The target is a bacterial protein with an ArsR-type helix-turn-helix domain, a fold common among DNA-binding regulators.

Target sequence: MAPREHAHPALCDVELVTVLSALAEPTRLRIVRMLAAMEGERAWKDIDLPIAQSTLSHHLKILRNAGLVHNRSEGTRCFISLRDDELESRFPGLLESVLSCGDGLAPEGTRDA

The site is largely helical and rich in acidic side chains, with a small hydrophobic patch among them. The binder is an antibody Fv, made of a VH and a VL chain.

Starting design: VH: QVQLQESGPGLVKPSETLSLTCTVSGFPVSTGTWHWVRQAPGKGLEWLGVIDVDEKTEYNTPFTSRLTISVDTSKNQFSLKLSSVTAADTAVYYCARRKLGPFTHWGQGTLVTVSS VL: EIVLTQSPDFQSVTPKEKVTITCRASQSIARGLHWYQQKPDQSPKLLIKHADELQSGIPSRFSGSGSGTDFTLTINSLEAEDAATYYCQQSFSKPWTFGQGTKLEIK

In silico complex, binder last:
């Protein structure tokens, strides 16, 4: 069964500021860190963050439109993976630098409204 | 599970071309960034080059005139050709996948000996 | 090109002892330093990534530390299976380079 196609930008059409803007949010940065720590794909339902599903869907859409993640559908299941090899080709060293930087984020439990 | 396996002749004559293939399992070769690394007997590891998702290549400086890395998406393989070999090119050759810094997956390695 | 210098080149150690291996970079590489174990006739195996992140499946007796130019791999309570050659590798700038290796043997 062929996977359902989501709209994903070609990275040659994605500007650096769009990628940086997508990463400049604590939840999206955490999602990217989670995906970077694993091999392959993760089912959406297995993303364990203390946020509503509609909020997760919103963040994943922003990441997808910025070229950071790939969404693949298989029947009723959705999977997400990091486009790290493509990002390395388009923006060499960018993602590794962002993810290997120290404490630029507030601890998860200290963020105010 | 990403798996890598090198194949090719273990003996190459001086001045000829060393040719190796890496077969990738569990991951589409067209979506990855693929590397060759070698290790001369009793010596350390030396990065040779890379081919990325756009089939762009980059080679370590000593090899720029002799090295070609290519991909065959129909066979899910990528390949190395090193021309004009000498005894100094005798080494174990590894194919490898790099993910966000480190080489996370390695083939088992294949020894190539350059000898008359 | 970034040169990585490991110390010592060789160390003979007793089981259950603590072992420390160092890697010094010729310029700052931030946390872009990774450690590998290589046993005879085997490919390298990733142990530690980004200076201090333990790779999945690696025993907790392995740890890493450092940033900038000075990095350390520590094996707490060495086991016989840890006899191997250890390499550091930098991912800060191309060409990707490796240290010369540190061979550990069990007494």
């Amino acid at each position: 069964m062929a996977p359902r196609e989501h709209a994903h930008p070609a990275l040659c059409d994605v500007e650096l500021v769009t990628v940086l803007s997508a990463l400049a949010e604590p939840t999206r940065l955490r999602i990217v860190r989670m995906l970077a720590a694993m091999e392959g794909e993760r089912a959406w339902k297995d993303i364990d963050l203390p946020i509503a599903q509609s909020t997760l869907s919103h963040h994943l859409k922003i990441l997808r439109n910025a070229g950071l993640v790939h969404n693949r559908s298989e029947g009723t299941r959705c999977f997400i993976s990091l486009r790290d090899d493509e990002l390395e080709s388009r923006f060499p060293g960018l993602l590794e630098s962002v993810l290997s930087c120290g404490d630029g984020l507030a601890p998860e439990g200290t963020r105010d409204a | 599970q990403v798996q890598l396996q090198e194949s090719g002749p273990g003996l190459v004559k001086p001045s000829e071309t060393l040719s190796l293939t890496c077969t990738v399992s569990g991951f589409p070769v067209s979506t990855g960034t693929w590397h060759w690394v070698r290790q001369a007997p009793g010596k350390g590891l030396e990065w040779l080059g890379v081919i990325d998702v756009d089939e762009k290549t980059e080679y370590n400086t000593p090899f720029t005139s002799r090295l070609t890395i290519s991909v065959d998406t129909s066979k899910n393989q990528f390949s190395l050709k090193l021309s004009s070999v000498t005894a100094a090119d005798t080494a174990v050759y590894y194919c490898a996948r790099r993910k966000l810094g480190p080489f996370t997956h390695w083939g088992q390695g294949t020894l190539v000996t350059v000898s008359s | 090109e970034i040169v990585l210098t490991q110390s010592p080149d060789f160390q003979s150690v007793t089981p259950k002892e603590k072992v420390t291996i160092t890697c010094r970079a010729s310029q700052s590489i931030a946390r872009g330093l990774h450690w590998y174990q290589q046993k005879p006739d085997q490919s390298p195996k990733l142990l530690i990534k980004h200076a201090d992140e333990l790779q999945s499946g690696i025993p907790s007796r392995f740890s890493g530390s450092g940033s900038g130019t000075d990095f350390t791999l520590t094996i707490n309570s060495l086991e016989a299976e840890d006899a191997a050659t250890y390499y550091c590798q930098q991912s800060f700038s191309k060409p990707w380079t490796f240290g010369q290796g540190t061979k550990l043997e069990i007494k």

Residues are numbered sequentially along each chain, not by an antibody scheme. Binder residues carry the label VH or VL, and unlabelled residues belong to the target. At the start, basic side chains in CDR-H3 pair with Glu39, Asp84, Asp85 and Glu96, while the same loop reaches the hydrophobic patch at Ala36 and Leu95.

Each mutant is made from, and compared with, the best design so far, called the parent sequence. All structures and binding outcomes here are computed predictions, and none is an experimental measurement.

## Mutant 1: VH L100I and VL S91K

VH L100I changes a CDR-H3 leucine that rests against Ala36, Asp84 and Leu95, and VL S91K replaces a CDR-L3 serine that hydrogen bonds to Glu96. Predicted binding is weaker, and the pair is set aside.

The mutant cannot be placed reliably on the target, so there are no new contacts to interpret. This comparison alone cannot say which edit is responsible.

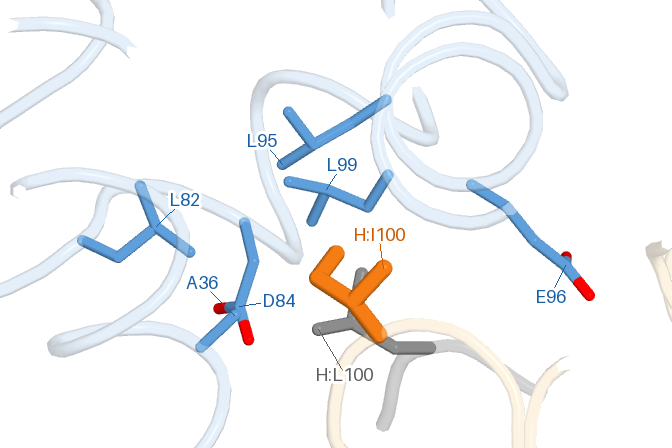
VH L100I is shown near Ala36, Asp84, Leu95 and Leu99, with the old side chain gray, the new one orange and target residues blue. Each close-up shows one of several predicted models, with close polar atoms joined by dashes; only those that persist from model to model count as bonds in the text.

## Mutant 2: VL G32H

VL G32H adds a side chain in CDR-L1, where glycine makes no lasting contact with the target. Predicted affinity increases greatly, and this mutant becomes the parent sequence.

The histidine lies against Glu96 and Ser97 and hydrogen bonds to both. Elsewhere, VH Val2 meets Glu39, VH Arg98 pairs with Glu88, and VH Lys99 touches Ala36. The ring probably fills an empty space beside the target helix and helps the whole Fv settle.

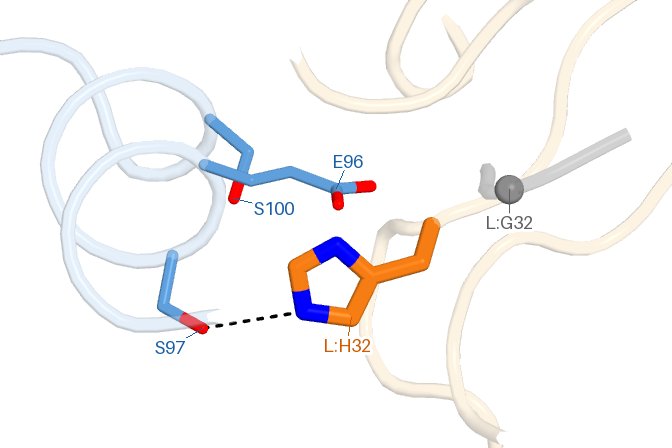
VL G32H is shown with Glu96, Ser97 and Ser100.

## Mutant 3: VH L100I and VL D52S

VH L100I again changes the leucine on Ala36, Asp84 and Leu95, now together with VL D52S, at a CDR-L2 aspartate with no stable target contact. Predicted binding is stronger, and both edits are carried forward.

The isoleucine keeps the leucine's partners and adds Glu96 and Leu99. VL Ser52 still has no stable partner, but nearby VL His50 now touches Glu96. A better hydrophobic fit and less negative charge near an acidic target are both plausible causes. The result also points to VL S91K as the likelier problem in mutant 1.

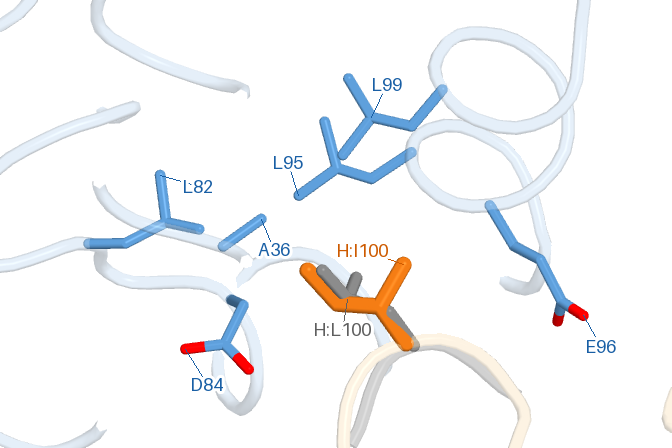
VH L100I is shown among Ala36, Asp84, Leu95, Glu96 and Leu99.

## Mutant 4: VH R98L

VH R98L removes a CDR-H3 arginine that forms a salt bridge with Glu96. Predicted affinity is essentially unchanged, and the parent sequence stays.

The leucine only grazes Asp85. The salt bridge seems to bring little net benefit, perhaps because its attraction is offset by the cost of desolvating the charges and ordering a long side chain.

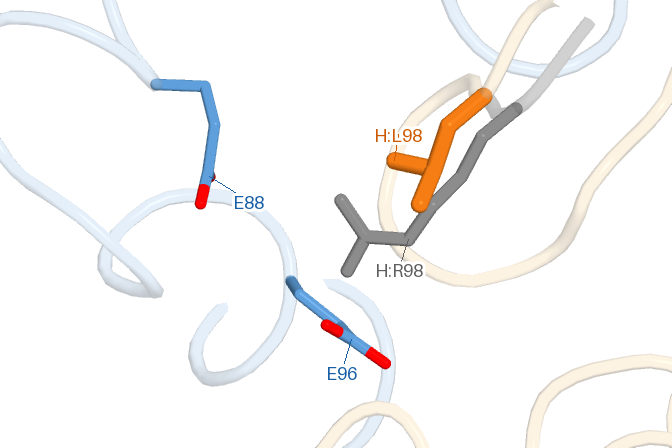
VH R98L is shown with Glu88 and Glu96.

## Mutant 5: VH T31K and VH K99R

VH T31K changes a CDR-H1 threonine that brushes Asp85. VH K99R changes a CDR-H3 lysine that lies on Ala36 and pairs with Asp84. Predicted affinity increases, and both edits enter the parent sequence.

VH Arg99 keeps the salt bridge and hydrogen bonds to the backbone of Met38, while VH His105 gains a hydrogen bond to Glu39. VH Lys31 only skims Asp85 and Glu86. Arginine's broad guanidinium group can serve several acceptors at once, which may explain the gain, although the added charge at VH position 31 could also contribute.

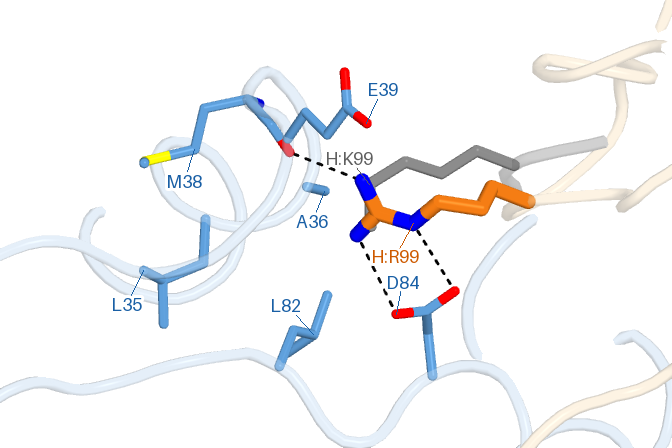
VH K99R is shown with Ala36, Met38, Glu39 and Asp84.

## Mutant 6: VH R98T

VH R98T replaces an arginine that, in the current parent sequence, forms salt bridges with Glu88 and Glu96. The mutant has stronger predicted binding, and the edit is kept.

The threonine itself hardly reaches Asp85. However, VH Arg99 gains a hydrogen bond to the backbone of Ala36, and CDR-L1 adds packing against Ser97 and Ser100. Since leucine brings no gain here, losing the arginine is unlikely to be the whole explanation. A small, beta-branched residue may help the loop position its neighbours.

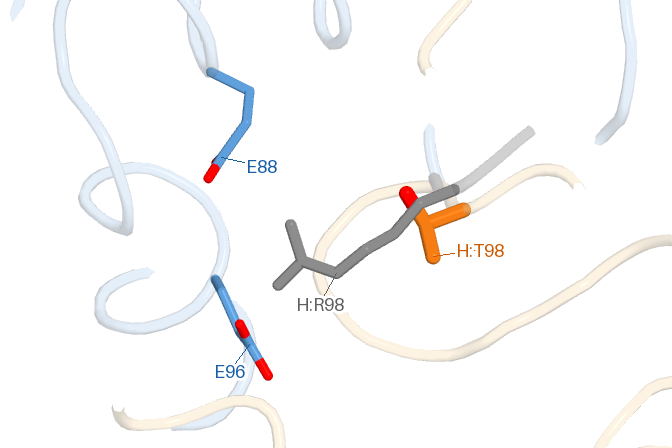
VH R98T is shown with Glu88 and Glu96.

## Mutant 7: VH V53I and VL H32F

VH V53I enlarges a CDR-H2 valine that sits on Asp85 and Glu86, and VL H32F replaces the histidine lying against Glu96 and Ser97. Predicted affinity decreases, so neither edit is kept.

Both new residues retain those partners. VH Ile53 also reaches Ser89, VL Phe32 reaches Ser100, and VL His50 gains a hydrogen bond to Glu96. These added contacts do not explain the loss, though either larger side chain could fit this polar surface less well.

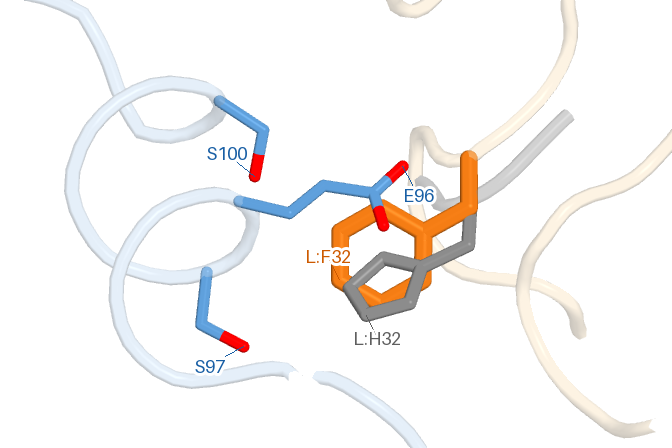
VL H32F is shown beside Glu96, Ser97 and Ser100.

## Mutant 8: VH R99F

VH R99F replaces the arginine that links Asp84 with the backbone of Ala36 and Met38. Predicted binding is much weaker, and the arginine stays.

No dependable bound arrangement emerges. Phenylalanine has neither a positive charge nor side-chain hydrogen bond donors, so it presumably leaves the carboxylate and backbone carbonyls without a partner.

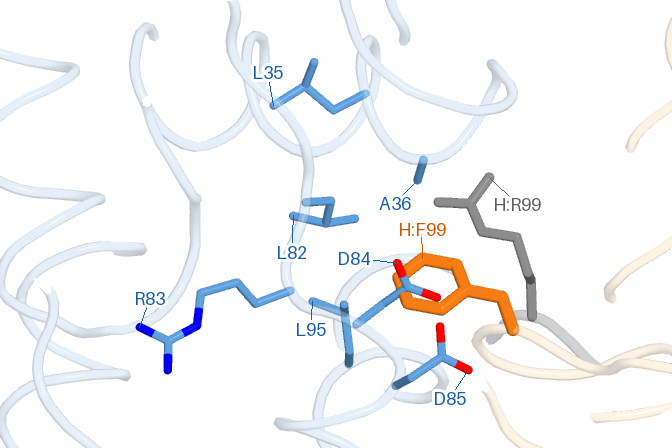
VH R99F is overlaid on the pose of the parent sequence, near Ala36, Asp84, Asp85 and Leu95.

## Mutant 9: VH T33I and VL R31Y

VH T33I changes a CDR-H1 threonine that hydrogen bonds to Asp85 through both backbone and side chain. VL R31Y changes a CDR-L1 arginine that rests on Ser100 and bonds to its backbone. The pair lowers predicted affinity and is dropped.

VH Ile33 touches Asp85 and Glu88, and VL Tyr31 touches Ser100, but the hydrogen bonds are gone. Packing alone seems a poor substitute, although the cost cannot be assigned to either edit.

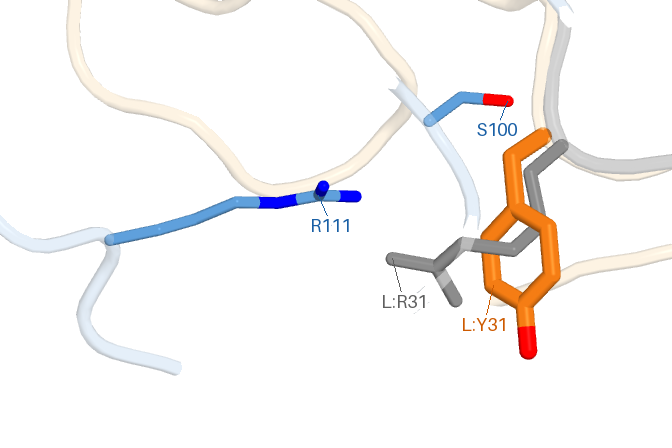
VL R31Y is shown with Ser100 and Arg111.

## Mutant 10: VL S91R

VL S91R puts arginine in place of the serine that hydrogen bonds to Glu96. Predicted affinity decreases sharply, and the serine is retained.

The arginine forms salt bridges with Glu88 and Glu96, and VL His50 bonds to Glu96. Yet packing is lost between VH Asp52 and Ser89, and between VL Arg31 and Ser100. A long side chain here may push other parts of the interface out of place, which would also fit the lysine in mutant 1.

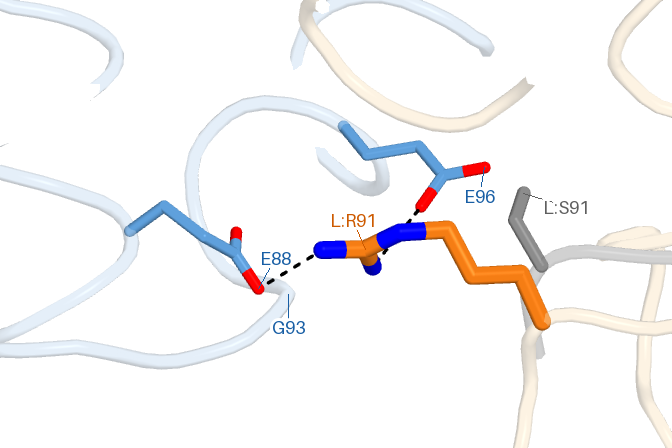
VL S91R is shown with Glu88, Gly93 and Glu96.

## Mutant 11: VH R99I and VH I100L

VH R99I removes the arginine bonded to Ala36, Met38 and Asp84. VH I100L restores leucine where isoleucine contacts Ala36, Asp84, Leu95, Glu96 and Leu99. Predicted binding is far weaker, and the parent sequence stands.

The Fv docks differently, with VH Ile99 against Glu96 and Ser100. VH Leu100 remains on the hydrophobic patch but loses Asp84. Because leucine is tolerated in earlier designs, the missing arginine is the likelier cause.

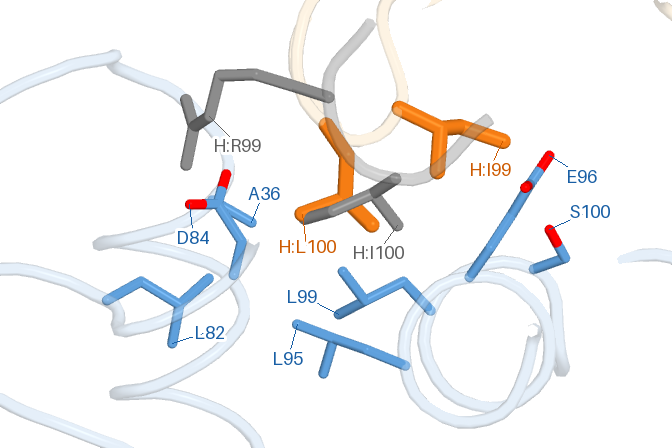
VH R99I and VH I100L are shown with Ala36, Asp84, Leu95, Glu96 and Ser100.

## Mutant 12: VH D54S and VL H32L

VH D54S changes a CDR-H2 aspartate that hydrogen bonds to Ser89, and VL H32L changes the histidine on Glu96 and Ser97. Predicted affinity holds about level, and the edits are not adopted.

VH Ser54 preserves the bond to Ser89. VL Leu32 touches only Glu96, VL Arg31 loses its packing on Ser100, and VL His50 gains a bond to Glu96. Histidine thus seems replaceable at VL position 32, although the two edits could be offsetting each other.

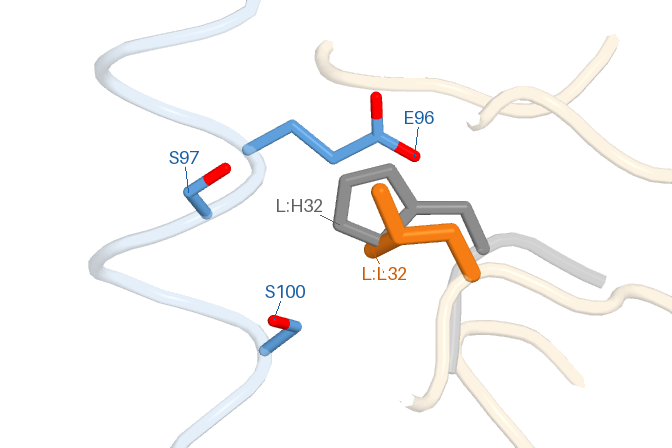
VL H32L is shown beside Glu96, Ser97 and Ser100.

## Mutant 13: VH F27Y

VH F27Y adds a hydroxyl to a CDR-H1 phenylalanine in marginal contact with Asp85. There is no appreciable change in predicted binding, so phenylalanine remains.

The tyrosine makes the same glancing contact, and its hydroxyl apparently finds no useful partner.

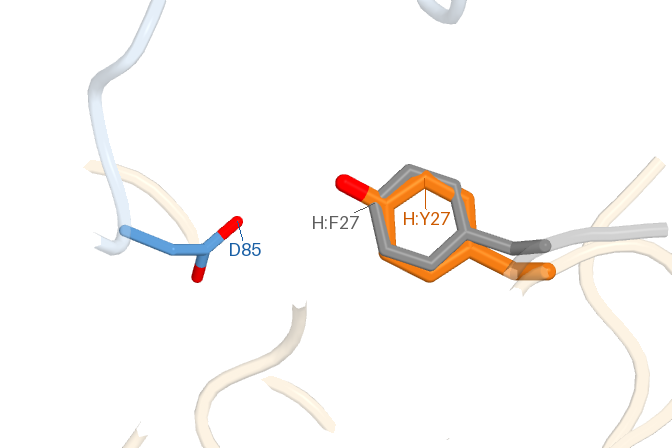
VH F27Y is shown with Asp85.

## Mutant 14: VH R99H

VH R99H shortens the residue that pairs with Asp84 and bonds to the backbone of Ala36 and Met38. Predicted affinity decreases, and the edit is discarded.

Histidine hydrogen bonds to Asp84 and lies against Ala36 and Glu39, but lacks the salt bridge and backbone bonds. Retaining a polar link to Asp84 may be why it costs less than phenylalanine.

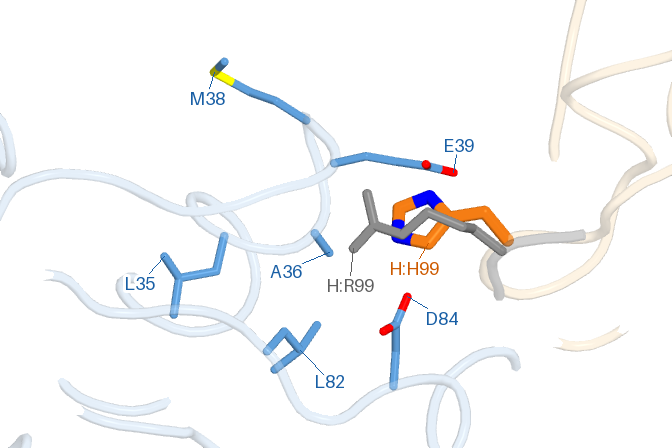
VH R99H is shown with Ala36, Met38, Glu39 and Asp84.

## Mutant 15: VH R97L

VH R97L replaces the CDR-H3 arginine that forms a salt bridge with Asp85. A large decrease in predicted affinity follows, and the parent sequence is unchanged.

The modelled complex is too uncertain to give contacts. The same substitution is neutral at VH position 98, which suggests that VH Arg97 has a specific role, in balancing Asp85 or supporting the base of the loop.

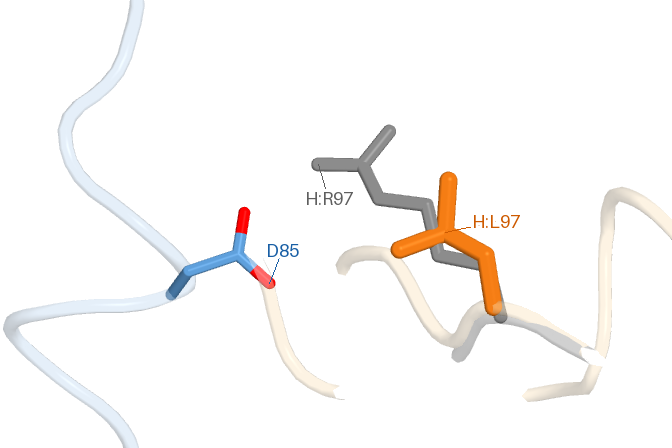
VH R97L is overlaid on the pose of the parent sequence, beside Asp85.

## Mutant 16: VH G32D

VH G32D places aspartate at a CDR-H1 glycine that lightly touches Asp85. Predicted binding becomes much weaker, and glycine is kept.

The mutant has no well-defined position on the target. The new carboxylate probably repels Asp85, and any side chain here might also crowd the interface or strain the loop.

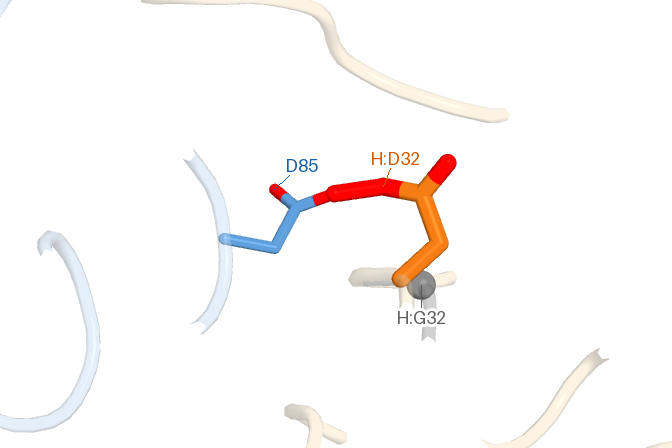
VH G32D is shown with Asp85.

## Mutant 17: VH G32E

VH G32E puts the longer glutamate at the same glycine next to Asp85. Predicted affinity again decreases steeply, and the edit is dropped.

Here too the binding mode is unresolved. Extra reach offers no apparent relief, but since both substitutions are acidic, they cannot separate charge repulsion from a need for glycine.

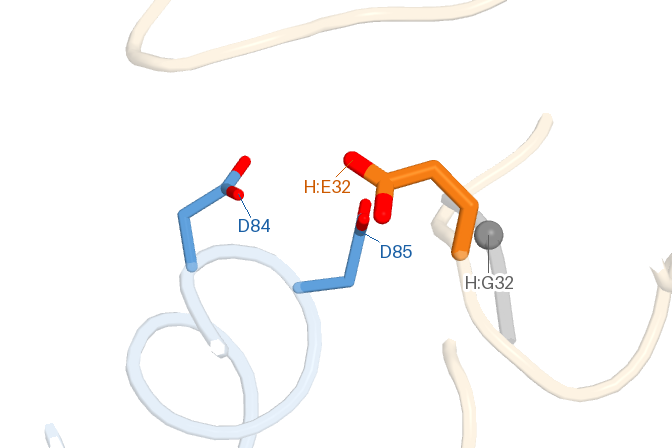
VH G32E is overlaid on the pose of the parent sequence, near Asp84 and Asp85.

## Mutant 18: VH I100V

VH I100V trims the isoleucine that contacts Ala36, Asp84, Leu95, Glu96 and Leu99. Predicted binding is about as strong as before, and the parent sequence keeps isoleucine.

Valine holds Asp84, Leu95 and Glu96 but no longer reaches Ala36 or Leu99, and VH Arg99 loses its bond to Ala36. Covering this much of the patch appears to be sufficient.

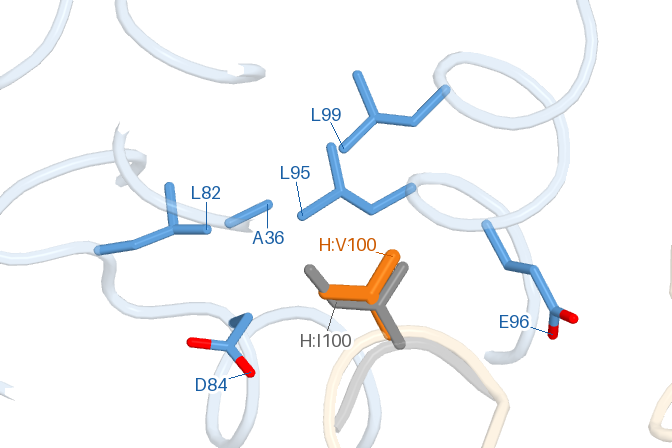
VH I100V is shown among Ala36, Asp84, Leu95, Glu96 and Leu99.

## The resulting design

Mutant 6 is the best of the series, with far stronger predicted binding than the start and a confidently modelled interface. It carries T31K, R98T, K99R and L100I in VH, and G32H and D52S in VL.

Final design: VH: QVQLQESGPGLVKPSETLSLTCTVSGFPVSKGTWHWVRQAPGKGLEWLGVIDVDEKTEYNTPFTSRLTISVDTSKNQFSLKLSSVTAADTAVYYCARTRIGPFTHWGQGTLVTVSS VL: EIVLTQSPDFQSVTPKEKVTITCRASQSIARHLHWYQQKPDQSPKLLIKHASELQSGIPSRFSGSGSGTDFTLTINSLEAEDAATYYCQQSFSKPWTFGQGTKLEIK

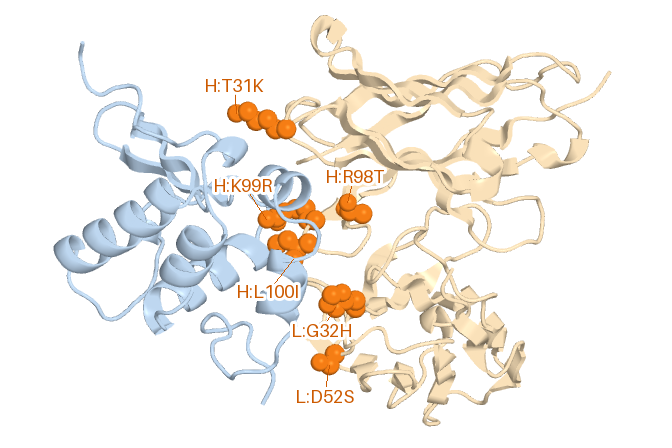
The final complex is shown with the target pale blue, the binder pale orange and the side chains that differ from the start as orange spheres.

The predictions favor a binder that meets Asp84 and Asp85 with precisely placed arginines. VH Arg97 pairs with Asp85, while VH Arg99 joins Asp84 to the backbone of Ala36 and Met38. Beside them, VH position 100 suits a branched hydrophobic residue, isoleucine or valine, on the patch around Leu95. VH position 98 does better with threonine than with arginine or leucine.

Along the helix bearing Glu96, the predictions favor histidine over glycine at VL position 32, with leucine a possible alternative, and a small hydrogen-bonding serine at VL position 91. Hydrogen bonds from VH Thr33 to Asp85, from CDR-H2 to Ser89 and from VL Arg31 to Ser100 round out the modelled interface.

They disfavor acidic residues at VH position 32, long basic residues at VL position 91, and hydrophobic replacements for VH Arg97 or VH Arg99. Even on this acidic site, positive charge appears to raise predicted affinity only where the side chain also fits.